Recognition of an HPt domain-containing protein by an antibody Fv

The binder covers a largely helical face of an HPt domain-containing protein from Gammaproteobacteria. Along one helix, a patch of leucine, cysteine, alanine and isoleucine gives way to lysine and arginine side chains, and then to a loop at the end of the chain. All structures and binding effects described here are computed predictions, not measurements.

Target sequence: MRRLNSTQGVEPRRHSADGPELGERSMLNLIAATAPDQFSSFVVDLDEAISRWMSAAENESPGCLEQELSRMHALKSVTSALGSCRIADACENLADALRSGEAIGSVRLRGCALAISAKRLLGRTTGQSLTGGR

Starting binder: VH: QVQLVQSGGGLVQPGGSLRVSCAASGFDEVVLDYDWVRQAPGKGFEWVGRSESETEEETTEYAASVRGRFTISRHTSEDLLYLELNTVKTEDTAVYFCARELLTLSPDSGSFQIEKIWGQGTMVTVSS VL: DIQMTQSPSSVSASVGDRVIITCRASQGINSYLAWYQQKPGRAPRLLIYDASTLQSGVPSRFSGRGSGTEFTLTINSLQPEDFATYYCQQDLGFPVTFGGGTKVEIK

The two are predicted to dock like this:
Amino acid sequence: MRRLNSTQGVEPRRHSADGPELGERSMLNLIAATAPDQFSSFVVDLDEAISRWMSAAENESPGCLEQELSRMHALKSVTSALGSCRIADACENLADALRSGEAIGSVRLRGCALAISAKRLLGRTTGQSLTGGR
Amino acid sequence: QVQLVQSGGGLVQPGGSLRVSCAASGFDEVVLDYDWVRQAPGKGFEWVGRSESETEEETTEYAASVRGRFTISRHTSEDLLYLELNTVKTEDTAVYFCARELLTLSPDSGSFQIEKIWGQGTMVTVSS
Amino acid sequence: DIQMTQSPSSVSASVGDRVIITCRASQGINSYLAWYQQKPGRAPRLLIYDASTLQSGVPSRFSGRGSGTEFTLTINSLQPEDFATYYCQQDLGFPVTFGGGTKVEIK
Repeated sequence: MRRLNSTQGVEPRRHSADGPELGERSMLNLIAATAPDQFSSFVVDLDEAISRWMSAAENESPGCLEQELSRMHALKSVTSALGSCRIADACENLADALRSGEAIGSVRLRGCALAISAKRLLGRTTGQSLTGGR
Repeated sequence: QVQLVQSGGGLVQPGGSLRVSCAASGFDEVVLDYDWVRQAPGKGFEWVGRSESETEEETTEYAASVRGRFTISRHTSEDLLYLELNTVKTEDTAVYFCARELLTLSPDSGSFQIEKIWGQGTMVTVSS
Repeated sequence: DIQMTQSPSSVSASVGDRVIITCRASQGINSYLAWYQQKPGRAPRLLIYDASTLQSGVPSRFSGRGSGTEFTLTINSLQPEDFATYYCQQDLGFPVTFGGGTKVEIK
């Protein structure tokens, strides 16, 4: 495995003075704007869908390449409600890792790390917006 | 087994600068977060900042007390995390710990699990 | 900011005792709560994450409970190596915040 990444060679983004970000045209933002009484239910369902993906990745026997590719595309689909281009790209990178012959267990572990990141983004965003004392 | 080895630190005058480093020895599986946490002598913990691994969002957050003065960065050779302390104040005097949150596969259960590993701490003393 | 209030601030106990430490969050944090152990001059050690999940390698005499705003760490049958300071930590919101600590001392 070759070390590739350089934080010194990539211009750092500004600190999140505006807090965690969702994609501007995300399904989550659309529901918040157009059906706010359904927002909390959608957040819970999304969080649970991500959790179900993680549980499946943890517990199901390894499949063939096509089944594992479908698993990574399912993660992309489930997290698409966040509207994050980087999460979508990361899911495609997991698929590419499978195509290049990386071990299923390793790719699934990275997929679960990405799923955890997505759940945390969701939790921070909704916790900040849903707290009554704000 | 992964260990975090810190270096840097020491005595610095108010308004000065220094850099502390945190290097991993061993193999990391998957890193979720990189954190800096400090502990003033005889006191509890104060979170300093976080750099998130491989997320789409801006990946660096800071406590209000250090924002604009401290910078977290990571080296491309991986396994090397820096904290640059600038415009230091006496209240920055503390032991500075680096920490990583990992996602690992348990060999016994086959389940994914969270692990948190910490460096040994580096004392920074801000005194005139 | 989410404030974490820990009680008691200290407890004197004997080997074999049950020790209960309480942590209260100023607002709901779901289950984004961790417990740490720290011995003097050492880095903290993660005991429990997600409120109730025991870290690998941590003895089963440690257990965590709670969600929302109220959380407890229980040490069943205190051992000599358990004399330390314990901290809770929330990780729902930035800034990440810690409780003030609970020192468990030999009686």

Binder residues carry the label VH or VL, and unlabelled residues belong to the target. Numbering is sequential along each chain and follows no antibody scheme.

At the outset, VH V30 and VH L32 in CDR-H1, with VH L103 and VH F112 in CDR-H3, cover the nonpolar patch of L109, C112, A113 and I116. VH D33 and VH E101 form salt bridges with R120, while CDR-L3 rests against G123 and R124. Each design is made from, and compared with, the best one so far, called the baseline.

1. The change VH E29M, in CDR-H1, lowers predicted affinity. Neither glutamate nor methionine holds a steady contact with the target, so local contacts do not explain the result. The binder shifts and VL F94 leaves R124, which suggests an indirect cost. The starting design remains the baseline.

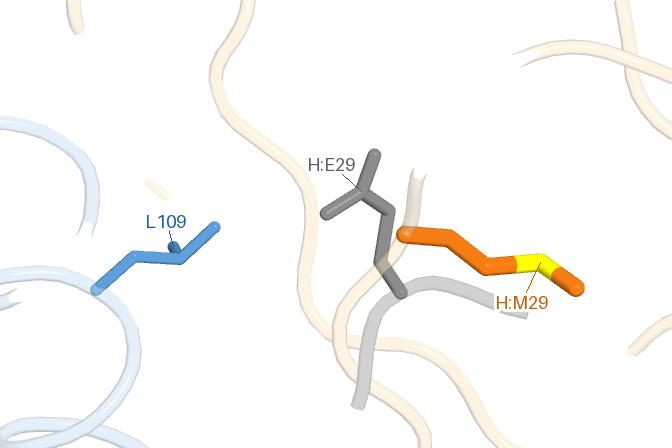
VH E29M is shown near target L109, with the old side chain in gray, the new one in orange and the target in blue. These views use one predicted model apiece and draw its polar contacts as dashes; the discussion ignores those that don't recur across predictions.

2. With VH E29N, VH S53L, VH E101V and VH S111K together, the design ranks lower and is set aside. In CDR-H3, VH K111 lies against E58 and hydrogen-bonds to N59, but valine cannot keep the salt bridge from VH E101 to R120. The other two positions make no lasting contact before or after. The lost charge pair is a plausible cause, though it is not isolated.

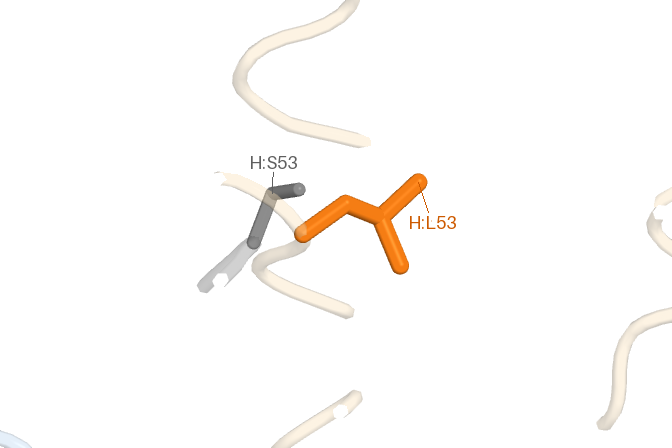
VH S53L is shown, with no target residue near enough to draw.

3. The change VL Y32W, in CDR-L1, raises predicted affinity. Tyrosine only grazes K119, whereas tryptophan lies against K119, R120, R124 and G132. Its broad indole ring probably suits the long aliphatic stems and positive ends of these basic side chains. As the binder resettles, VL N30 hydrogen-bonds to the Q128 backbone and meets S129, and the VL D91 backbone bonds to R124. This design becomes the baseline.

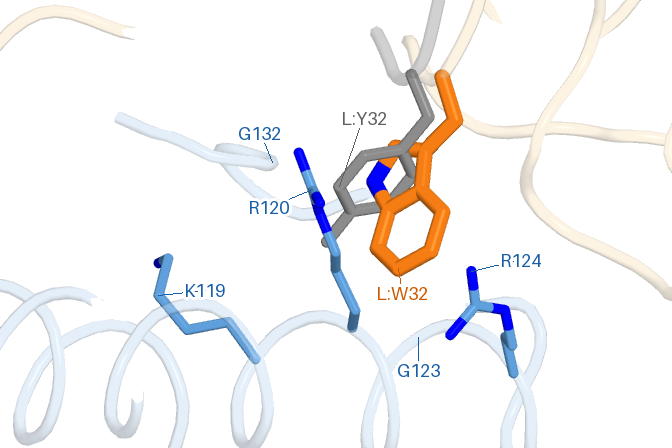
VL Y32W is shown with target K119, R120, G123, R124 and G132.

4. The change VH D33L, in CDR-H1, is predicted to be harmless, but brings no gain and is not kept. A salt bridge to R120 becomes a glancing contact, and VL W32 parts from R124. The bridge appears dispensable, perhaps because VH E101 can still balance the charge of R120.

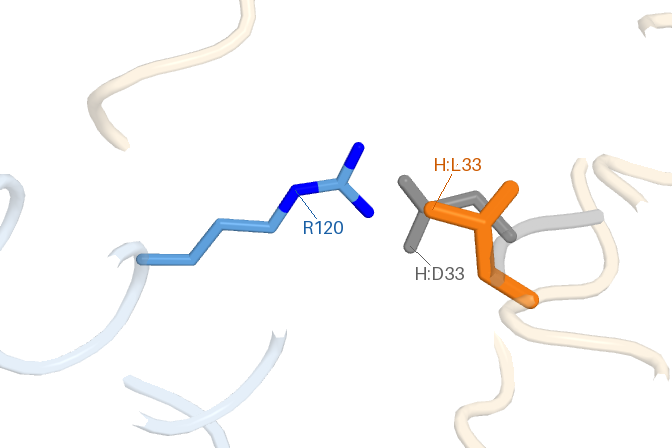
VH D33L is shown with target R120.

5. With VH I114L, in CDR-H3, predicted affinity holds about level. Isoleucine brushes I116 and R120, while leucine settles more fully against I116 and R134. Moving the branch of this nonpolar side chain improves local contact without an evident net benefit, and the baseline stands.

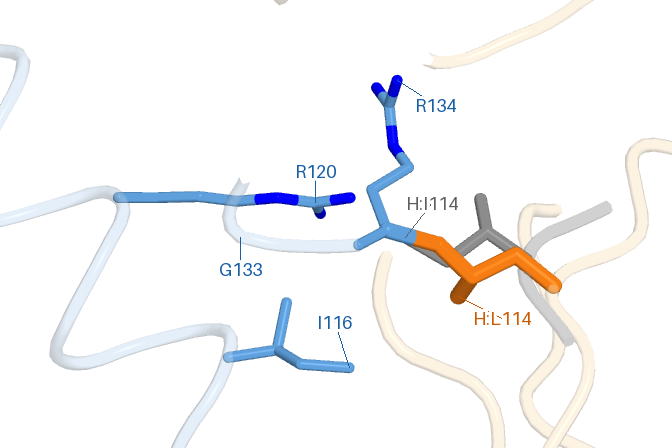
VH I114L is shown with target I116, R120, G133 and R134.

6. Combining VH L32I, VH T59I, VH L103E and VL N30K makes predicted affinity fall steeply. VH E103 loses the leucine's contact with I116 and sets a carboxylate against L109, C112 and A113, where shedding water is probably costly. VL K30 gives up the asparagine's hydrogen bonds to the backbone of Q128 and S129, and VL W32 leaves R124. New contacts from VH I32 to I116 and from VH I59 to R86 do not compensate. The blame cannot be apportioned, and none of the changes is kept.

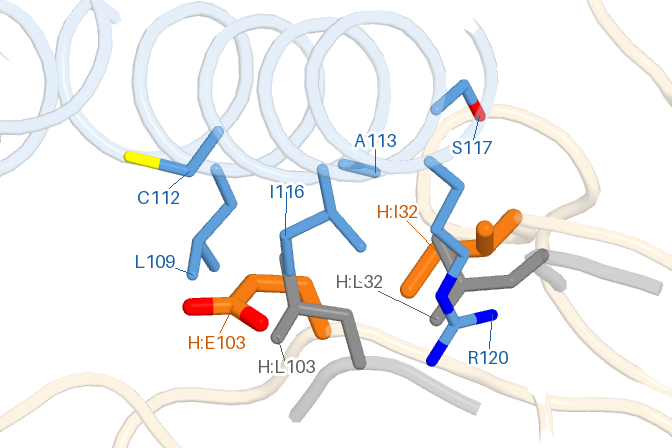
VH L103E and VH L32I are shown with target L109, C112, A113, I116, S117 and R120.

7. A design with VH E56P, VH L105R, VH S111R and VH I114L is superior by the score and becomes the baseline. In CDR-H2, proline meets R86 where glutamate had no steady partner, and it may also stiffen the loop. VH L114 rests against R134, although this change alone was neutral. VH R105 loses a faint contact with L109, and VH R111 only skims E58, as serine did. The proline is a plausible contributor, but the gain belongs to the group.

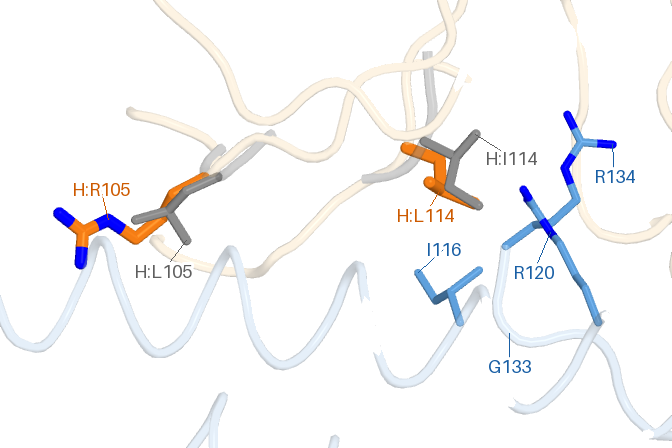
VH I114L and VH L105R are shown with target I116, R120, G133 and R134.

8. The set VH L32F, VL G28L, VL S31N and VL D50K is expected to reduce affinity and is dropped. Phenylalanine covers the same A113 and I116 as leucine, and VL L28 just reaches G127. VL N31 and VL K50 lose light contacts with the target's tail, and VL W32 leaves G132. Lysine may be unwelcome near R134, and the looser hold on the tail may outweigh the gains: a salt bridge and backbone hydrogen bond from VL D91 to R120, and contact between VH F112 and A57.

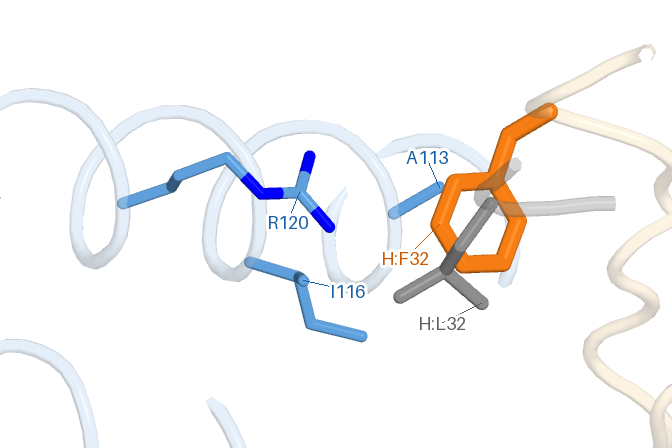
VH L32F is shown with target A113, I116 and R120.

9. The pair VH E54V and VH T104I is predicted to be helpful, and both enter the baseline. Their partners stay the same, with VH V54 against A113 and VH I104 grazing L109. Valine probably suits the methyl group of A113 better than a charged glutamate does, though neither change is tested alone. The adjusted pose also brings VH V30 onto A113, VH E57 onto R86 and VH R111 onto E58.

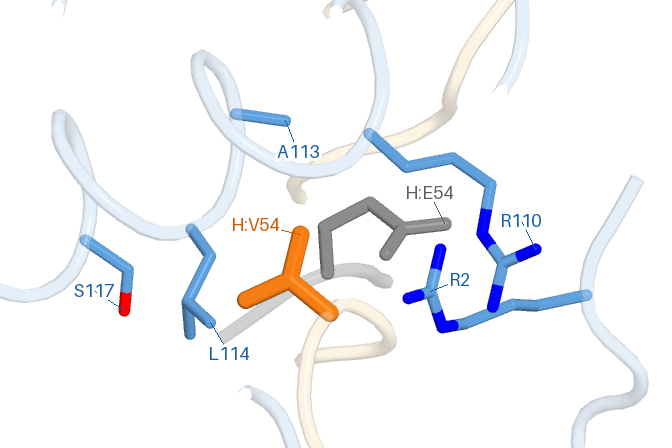
VH E54V is shown with target R2, R110, A113, L114 and S117.

10. With VH S51M, VH S53N, VH L114F and VL N30Y, predicted affinity falls, and the baseline holds. VL Y30 meets G127 but gives up the asparagine's hold on Q128 and S129, including the hydrogen bond to the Q128 backbone. VH F114 leaves I116 and only brushes R120. The two changed CDR-H2 residues make no steady contact, yet their neighbours VH V54 and VH E57 lose A113 and R86, respectively. Any of these losses could contribute.

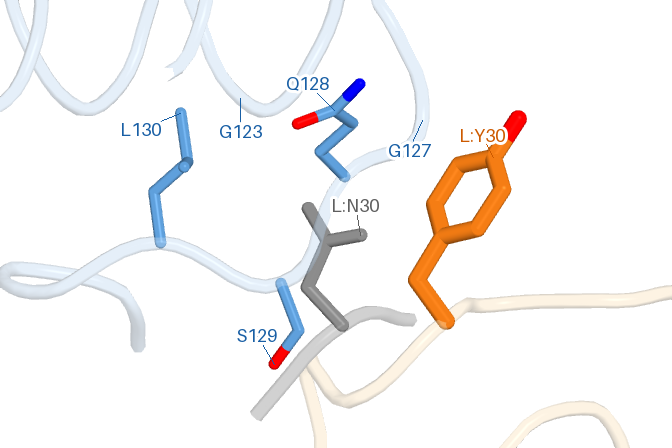
VL N30Y is shown with target G123, G127, Q128, S129 and L130.

11. A design with VH V31A and VH S51Y is inferior by the score and is not retained. Neither position engages the target before or after, but VH V54 again leaves A113. Both designs that enlarge VH S51 lose this contact, which suggests that bulk there displaces CDR-H2, although both also carry other changes.

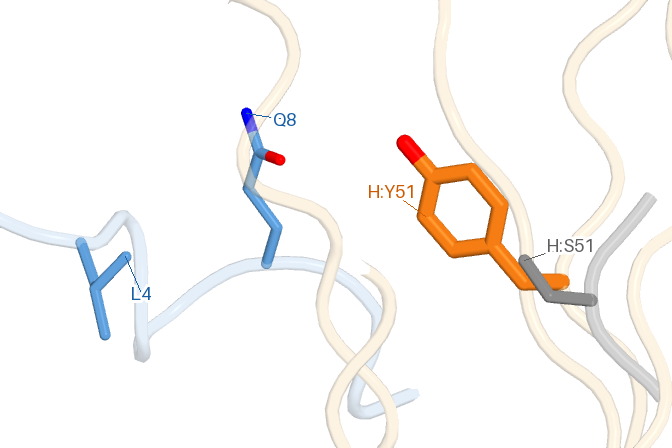
VH S51Y is shown with target L4 and Q8.

12. The change VH D33L, made on the present baseline, again leaves predicted affinity about the same. The salt bridge to R120 dwindles to a light touch, VL W32 gains G123, and VH E57 loses R86. The aspartate stays, but its charge now appears dispensable in two backgrounds.

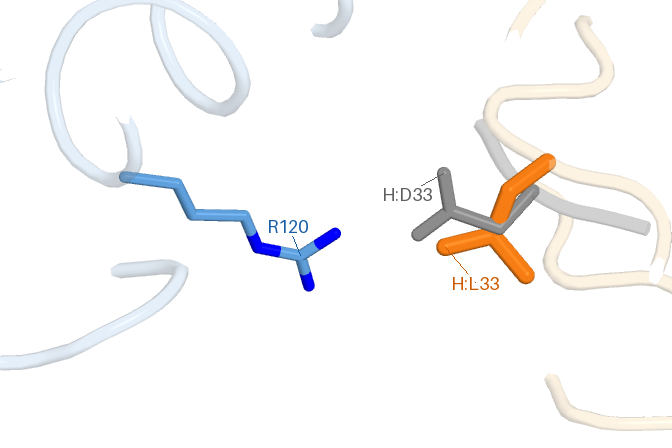
VH D33L is shown beside target R120.

13. With VH T55S, VH L103Y, VH F112P and VL S31H, the design ranks far lower and is discarded. VH P112 keeps E58 and L109 but loses R108, C112 and the backbone hydrogen bonds to E58 and R134; proline has neither an aromatic ring nor an amide hydrogen. VH Y103 bonds to E58 but leaves A113, and VH R111 no longer lies against E58. VH S55 loses the threonine's hydrogen bond to R86, although VH P56 moves against that arginine. VL H31 only grazes the tail. Disruption of CDR-H3 is a likely cause, but no single change is isolated.

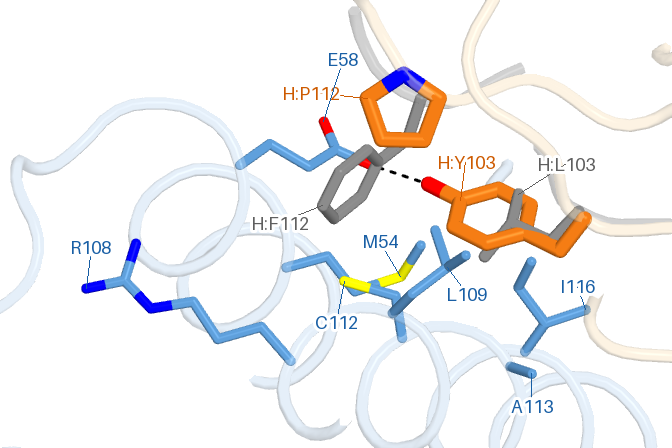
VH L103Y and VH F112P are shown with target M54, E58, R108, L109, C112, A113 and I116.

14. The change VL G93E, in CDR-L3, ranks about level with the baseline and is not adopted. Glycine makes no steady contact, and glutamate merely skims R124 without forming a salt bridge, while VH E57 loses R86. An opposite charge nearby seems insufficient here, perhaps because water screens it.

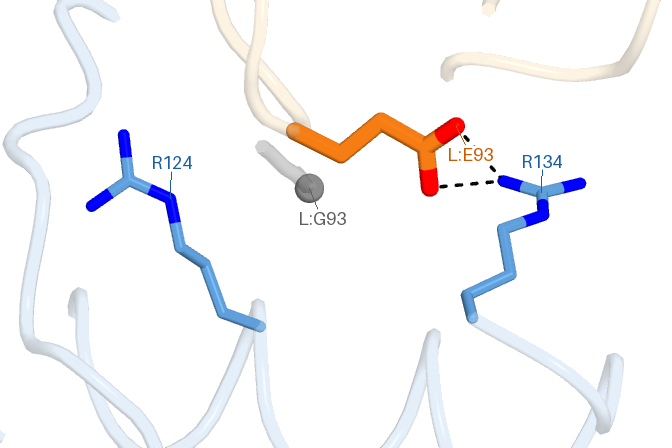
VL G93E is shown with target R124 and R134.

15. The change VH L103N, in CDR-H3, is predicted to be harmful, and leucine stays. Asparagine keeps L109 and hydrogen-bonds to its backbone, but loses C112, A113 and I116. Because the change is made alone, it gives the clearest evidence that a new hydrogen bond does not repay the loss of nonpolar cover at this position.

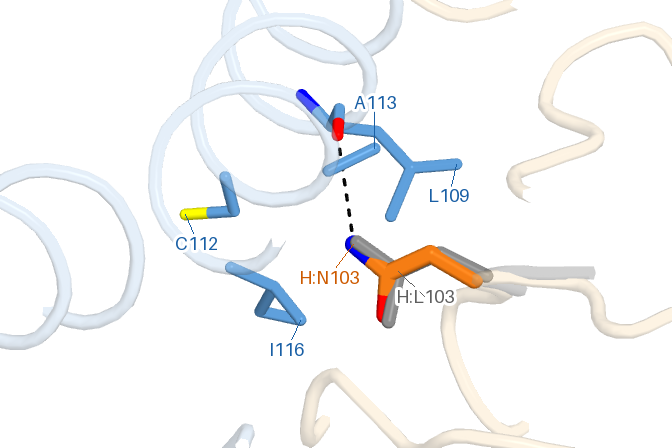
VH L103N is shown with target L109, C112, A113 and I116.

The best overall is design 9, which carries VL Y32W, VH E54V, VH E56P, VH T104I, VH L105R, VH S111R and VH I114L. It ranks far higher than the start, and its interface is predicted with confidence.

Final binder: VH: QVQLVQSGGGLVQPGGSLRVSCAASGFDEVVLDYDWVRQAPGKGFEWVGRSESVTPEETTEYAASVRGRFTISRHTSEDLLYLELNTVKTEDTAVYFCARELLIRSPDSGRFQLEKIWGQGTMVTVSS VL: DIQMTQSPSSVSASVGDRVIITCRASQGINSWLAWYQQKPGRAPRLLIYDASTLQSGVPSRFSGRGSGTEFTLTINSLQPEDFATYYCQQDLGFPVTFGGGTKVEIK

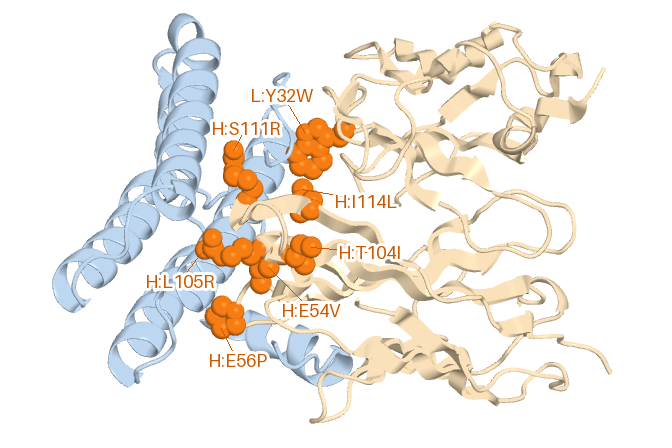
The whole final complex is shown with the target in pale blue, the binder in pale orange and the side chains that differ from the start as orange spheres.

The predictions favor nonpolar cover over L109, C112, A113 and I116, centred on leucine at VH 103. Around it lie aliphatic side chains at VH 30, 32, 54 and 114, and phenylalanine at VH 112. The basic stretch favors a broad aromatic ring at VL 32, where tryptophan gives the only gain traced to a single change. Of the acids paired with R120, VH D33 can give way to leucine, while VH E101 seems safer to keep.

At the rim, where the evidence comes from combined changes, the favored design holds Q128 and S129 with VL N30, R86 with VH T55 and VH E57, D89 and A90 with VH P56, and E58 through a salt bridge from VH R111. The predictions argue most directly against a polar residue at VH 103 and methionine at VH 29. More tentatively, they disfavor proline at VH 112, bulk at VH 51, and replacements for VL N30 that give up its hydrogen bonding to the target's backbone.